Side-chain changes in a minibinder against an aldehyde ferredoxin oxidoreductase C-terminal domain-containing protein

Target sequence: MNGWANYETWNAALWIGNDEFLYNTAKACVTYREAGIETPWDKFVRCMTDGMIGRHLEKTGDGVAWDDPAIDADEMNEMLWEL

Starting binder, 94 residues: NKLLELIFKLIKLIIESFEEALDEAENKKEVIKELEEFQKDIENISIMLRGQLLKKKSDDESDEDELEKIEKVAKEFEKVAEKLVKKAKEKLKQ

The two are predicted to dock like this:
Amino acid sequence: MNGWANYETWNAALWIGNDEFLYNTAKACVTYREAGIETPWDKFVRCMTDGMIGRHLEKTGDGVAWDDPAIDADEMNEMLWEL
Amino acid sequence: NKLLELIFKLIKLIIESFEEALDEAENKKEVIKELEEFQKDIENISIMLRGQLLKKKSDDESDEDELEKIEKVAKEFEKVAEKLVKKAKEKLKQ
Repeated sequence: MNGWANYETWNAALWIGNDEFLYNTAKACVTYREAGIETPWDKFVRCMTDGMIGRHLEKTGDGVAWDDPAIDADEMNEMLWEL
Repeated sequence: NKLLELIFKLIKLIIESFEEALDEAENKKEVIKELEEFQKDIENISIMLRGQLLKKKSDDESDEDELEKIEKVAKEFEKVAEKLVKKAKEKLKQ
């Protein structure tokens, strides 16, 4: 799917690459995660879906949930480490 | 900078409100559940704030000190909330 594993992975990457808030949050997740315990993608998904605030941030602008099991975490992490 | 101070002031007031609610509530279990959710929000808000500050183009090292301060204060609030949840759960077992 456009060089990505599937639609859901491509869509998540599209939104993170094109939304200033998502991009900046993703960069912070690379920097402020607890190394050895979670990957940048694990941190980002927690950040966007946990707590009461997560109810409002849980999906991309096209309706793909950040915790959708179809999203390829390895591809997302490869992207995140290069931000 | 005033926005950051306002956010931390609000977090403090919310934690204090939880302390009062736990002392007075008939349904302490629901208050504890809400506090646990708020504990997650504290960490996530800190991450998002750091992301916004990282986008600033700055050669000034004072921005790095401010980021460290944000993390330290957010971790302090998280610990206070965690201790409050633990104490409240022990009271429920009595």

The site was largely helical. It offered hydrophobic side chains (Phe21, Ala28, Tyr32, Cys47, Met52, Ile53, Leu57), a loop at Asp50 and Gly51, and charged residues including Glu20, Lys43 and Arg46. The starting binder met it with its second helix, from Lys40 to Lys55, and served as the first working design. Nothing was assayed: all structures and effects on binding were predicted by a model.

The first step, D41E, sharply lowered predicted affinity. Binder Asp41, in the second helix, had rested against target Gly51, Met52 and Ile53 and hydrogen-bonded to the backbone of the latter two. The glutamate variant could not be placed with confidence. Since the charge was retained, the extra methylene probably pushed the carboxylate out of position.

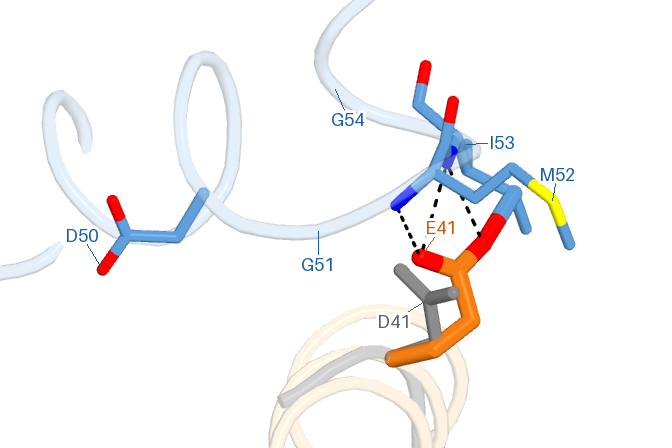
D41E beside target Gly51, Met52 and Ile53, with the old side chain gray, the new one orange and target residues blue. The close-ups each come from a single predicted structure, whose polar contacts are dashed; the text follows the consensus of the predictions, so the two can differ.

With R50F/K55F, predicted binding was reduced. Binder Arg50 had lain against target Tyr32, while binder Lys55 had touched target Asn24 and formed a salt bridge with Glu20. Phenylalanine offered neither charge nor flexibility, but with no reliable arrangement of the complex, the loss could not be traced to either position.

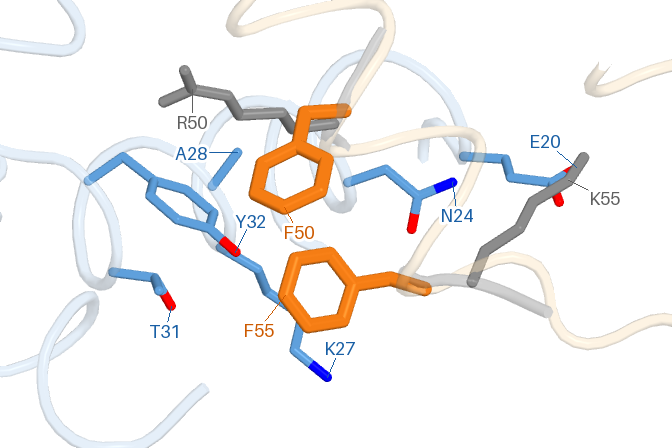
R50F/K55F with target Glu20, Asn24, Ala28 and Tyr32.

The modelled interface deteriorated severely with G51V/L54G, and the binder's position became uncertain. Binder Gly51 had only grazed target Asn24 and Ala28, and binder Leu54 had covered Ala28 and Tyr32. Valine may have crowded a close approach, while the new glycine removed a hydrophobic side chain and may have loosened the helix.

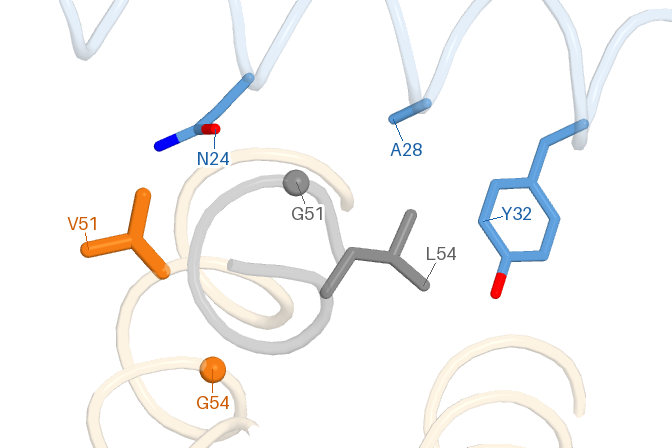
L54G/G51V laid onto the earlier design's pose, with target Asn24, Ala28 and Tyr32.

Predicted affinity rose with I47L, which entered the working design. Isoleucine, midway along the binder's second helix, had contacted target Lys43 and Cys47. Leucine kept both and also reached Ala28 and Tyr32, and binder Gln52 gained a hydrogen bond to target Asn24. Branching one carbon farther from the backbone apparently suited this hydrophobic patch.

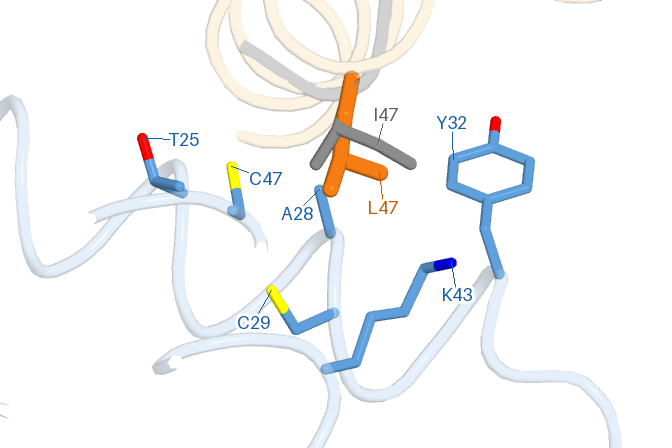
I47L among target Ala28, Tyr32, Lys43 and Cys47.

Next, K40R/L47M reduced predicted binding. Binder Lys40 had contacted target Asp50 and Gly51, whereas arginine touched only Asp50. Methionine at binder position 47 exchanged target Lys43 for Cys29. Binder Asn44 gained a hydrogen bond to the target's Asp50 backbone, but those from binder Glu37 to the target's Gly51 backbone and from binder Gln52 to target Asn24 disappeared. The two mutations' effects could not be separated.

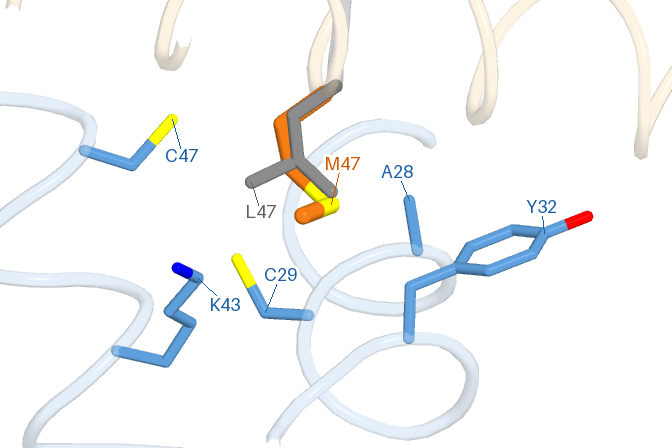
L47M among target Ala28, Cys29, Tyr32, Lys43 and Cys47.

E43D/K55H left predicted binding essentially unchanged, and was not retained. The shorter aspartate lost the salt bridge that binder Glu43 had made with target Arg46. Histidine gave up the bridge from binder Lys55 to target Glu20 and lay against Tyr23 and Asn24, while binder Leu54 left target Ala28. Neither ion pair appeared essential, perhaps because water competes well for charges at an interface's edge.

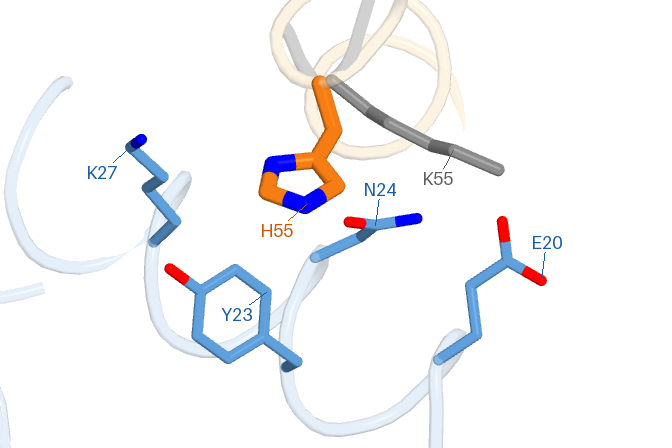
K55H near target Glu20, Tyr23, Asn24 and Lys27.

Predicted affinity fell after K40Q/Q52W. Glutamine preserved binder Lys40's contacts with target Asp50 and Gly51, but lacked a charge to complement the aspartate. Tryptophan merely brushed target Asn24, to which binder Gln52 had hydrogen-bonded, so its bulk bought little packing. Binder Glu37 also left target Gly51 and binder Lys55 lost its salt bridge, although binder Asn44 gained a bond to the target's Asp50 backbone.

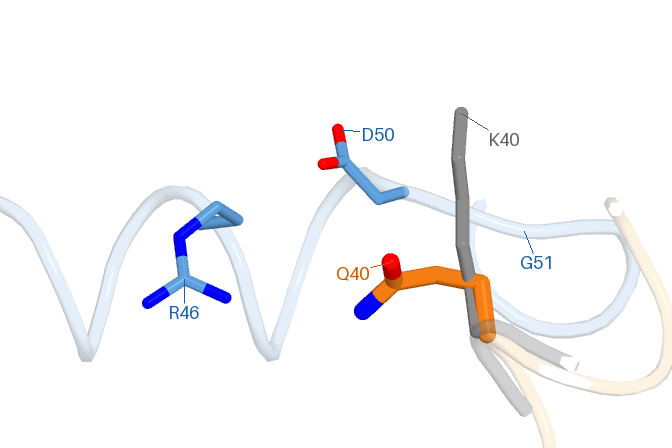
K40Q near target Arg46, Asp50 and Gly51.

F38N/E43R made the modelled interface worse. Binder Phe38 had packed against target Met52, which the small, polar asparagine scarcely reached. Arginine at binder position 43 made no lasting contact and put a positive charge where glutamate had paired with target Arg46. Binder Glu37 and Gln52 also lost their hydrogen bonds. Lost hydrophobic cover and charge repulsion were both plausible causes.

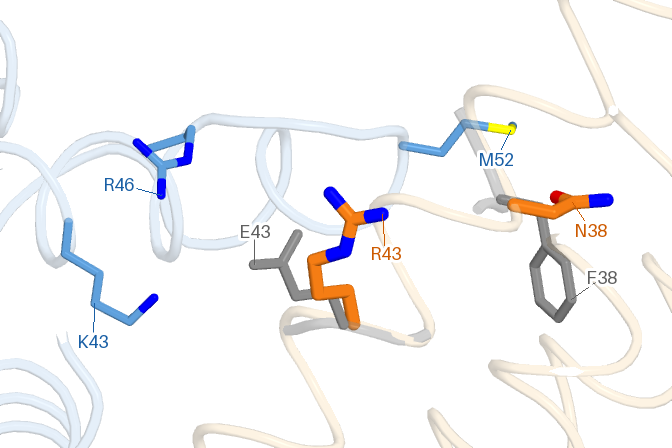
E43R/F38N with target Lys43, Arg46 and Met52.

A steep fall in predicted affinity followed D41K/I45L, which yielded no dependable structure of the complex. Lysine could not accept hydrogen bonds from the target backbone as binder Asp41 had. That seemed the likelier cause, although the change to binder Ile45, which had touched target Ile53, may have contributed.

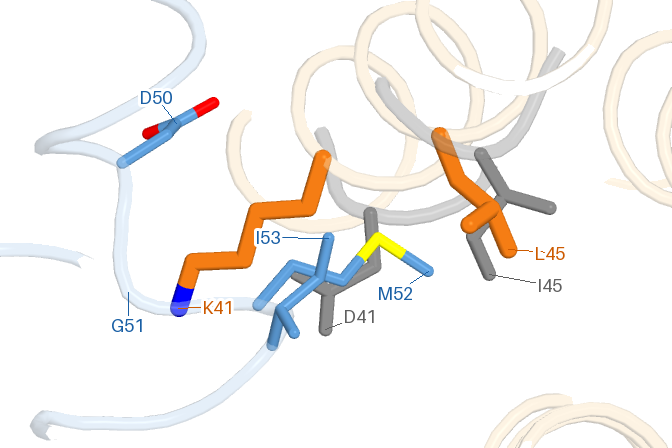
D41K/I45L beside target Asp50, Gly51, Met52 and Ile53.

On its own, D41L greatly reduced predicted binding and left the docking unresolved. Leucine resembles aspartate in shape and might have suited the side chains of target Met52 and Ile53, but it offered their backbone no polar partner. Together with the glutamate result, this suggested that both reach and hydrogen bonding mattered.

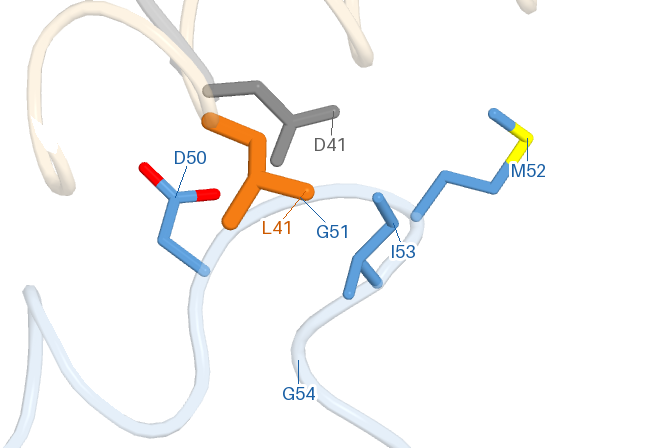
D41L beside target Gly51, Met52 and Ile53.

Under D41R/K55R, the modelled interface deteriorated drastically, with no trustworthy placement of the binder. Arginine at binder position 55 could in principle still have paired with target Glu20. At position 41, it put a long hydrogen-bond donor in place of a short acceptor, which probably explained more of the loss.

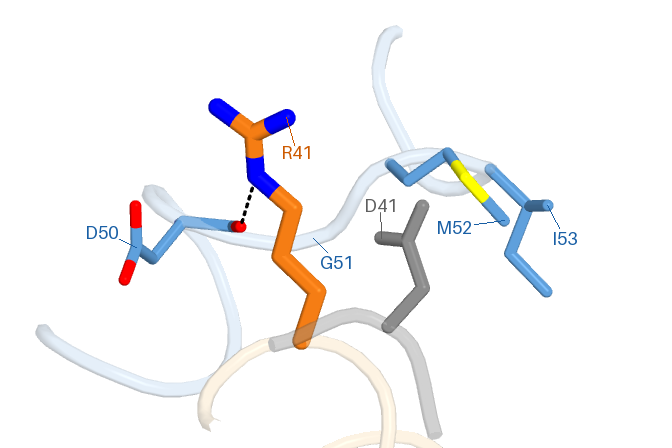
D41R beside target Asp50, Gly51, Met52 and Ile53.

Predicted binding was about the same with E37D/K55E, so the working design stood. The shorter aspartate at binder position 37 still touched target Gly51 but no longer bonded to its backbone. Glutamate at position 55 swapped the salt bridge with target Glu20 for one with Lys27, suggesting that this edge could accommodate either charge. Binder Lys40 and Leu54 lost touch with target Gly51 and Ala28, respectively.

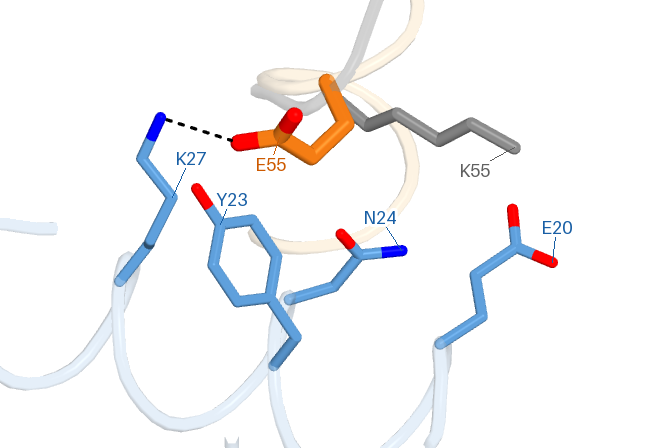
K55E near target Glu20, Tyr23, Asn24 and Lys27.

L3N/I45V raised predicted affinity, and both mutations were carried forward. Leu3, in the binder's first helix, had made no stable contact, whereas asparagine hydrogen-bonded to target Glu20 and lay against Phe21. The smaller Val45 still touched target Ile53. More of the first helix now engaged, with binder Leu6 and Ile7 on target Phe21 and binder Leu10 on Ile53. This broader hydrophobic contact presumably outweighed the hydrogen bonds lost by binder Glu37 and Gln52, though neither mutation could be credited alone.

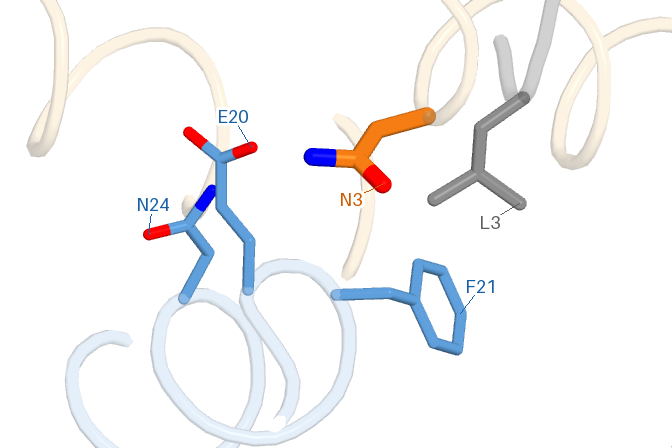
L3N with target Glu20, Phe21 and Asn24, the old binder laid onto the new pose.

Predicted binding improved with I7F/K40R, and this variant became the working design. Binder Ile7 had touched target Phe21, and the larger phenylalanine spanned Phe21 and Ile53. Arginine added a salt bridge to target Asp50, which binder Lys40 had only contacted. Binder Leu10 extended to target His56 and Leu57, and binder Asn3 moved its hydrogen bond from target Glu20 to Asp19. Binder Leu6 left target Phe21, and binder Asn44 lost its bond to the target's Cys47 backbone. K40R had earlier accompanied a loss, so any benefit from it may have depended on context.

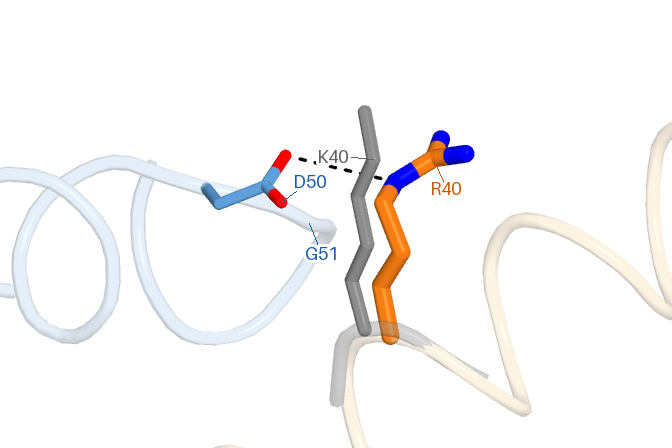
K40R near target Asp50 and Gly51.

The single mutation M48I caused a large drop in predicted affinity. Methionine in the binder's second helix had reached target Phe21, Cys47, Met48 and Leu57, while isoleucine kept only Phe21 and Cys47. Binder Asn3 and Phe7 came away from target Phe21, and Asn3 lost its bond to Asp19. New contacts by binder Glu37 and Asn44 did not compensate. The pocket seemed to need methionine's long, unbranched side chain.

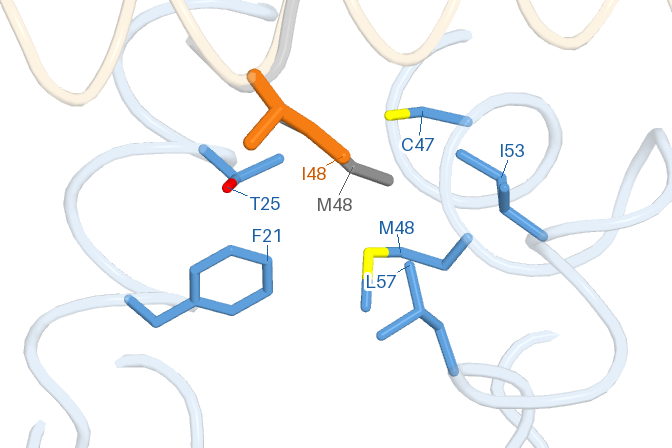
M48I among target Phe21, Cys47, Met48 and Leu57.

With L10A/D41L, predicted binding was greatly reduced and no convincing complex emerged. Alanine removed most of the binder side chain that had covered target Ile53, His56 and Leu57, while leucine again removed Asp41's capacity to bond to the target backbone. D41L had been severely damaging alone, so the cost of L10A remained unknown.

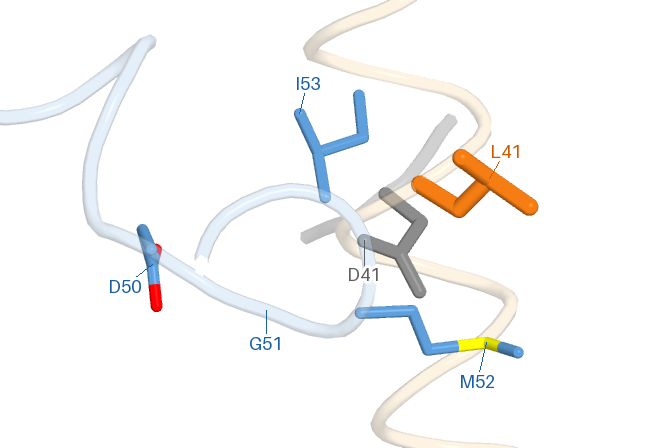
D41L beside target Asp50, Gly51, Met52 and Ile53.

The best design carried L3N/I7F/K40R/I45V/I47L. It had a confidently modelled interface and far better predicted binding than the starting binder.

Its sequence was: NKNLELFFKLIKLIIESFEEALDEAENKKEVIKELEEFQRDIENVSLMLRGQLLKKKSDDESDEDELEKIEKVAKEFEKVAEKLVKKAKEKLKQ

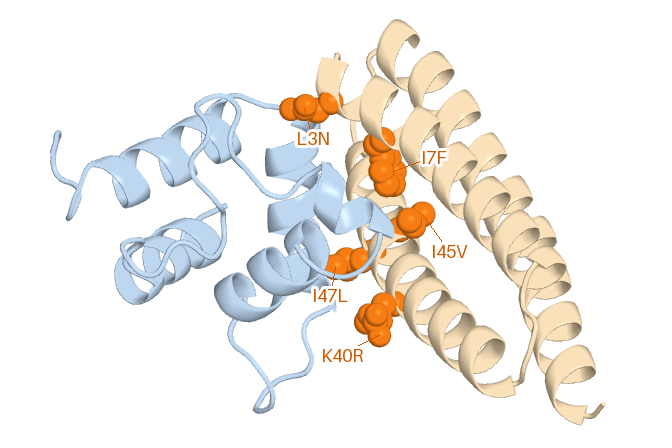
The whole final complex, with the target pale blue, the binder pale orange and side chains that differ from the start as orange spheres.

The predictions favored a binder that combined a precise polar anchor with broad hydrophobic packing. The best-supported positions were binder Asp41, a short acceptor for the backbone of target Met52 and Ile53; binder Met48, long and flexible enough to reach target Met48 and Leu57; and binder Leu47, against target Ala28, Tyr32 and Cys47. Paired mutations also supported first-helix coverage of target Phe21 and Ile53 by Phe7 and Leu10, with polar Asn3 near target Asp19 and Arg40 opposite target Asp50. The salt bridges from binder positions 43 and 55 appeared more negotiable.

The predictions argued most clearly against lengthening Asp41 or making it hydrophobic, and against a β-branched residue at position 48. Less certainly, because the changes came in pairs, they disfavored a positive charge at binder position 41 or 43, bulky aromatics at 50, 52 or 55, enlarging Gly51, and stripping the hydrophobic side chains from Phe38 or Leu54.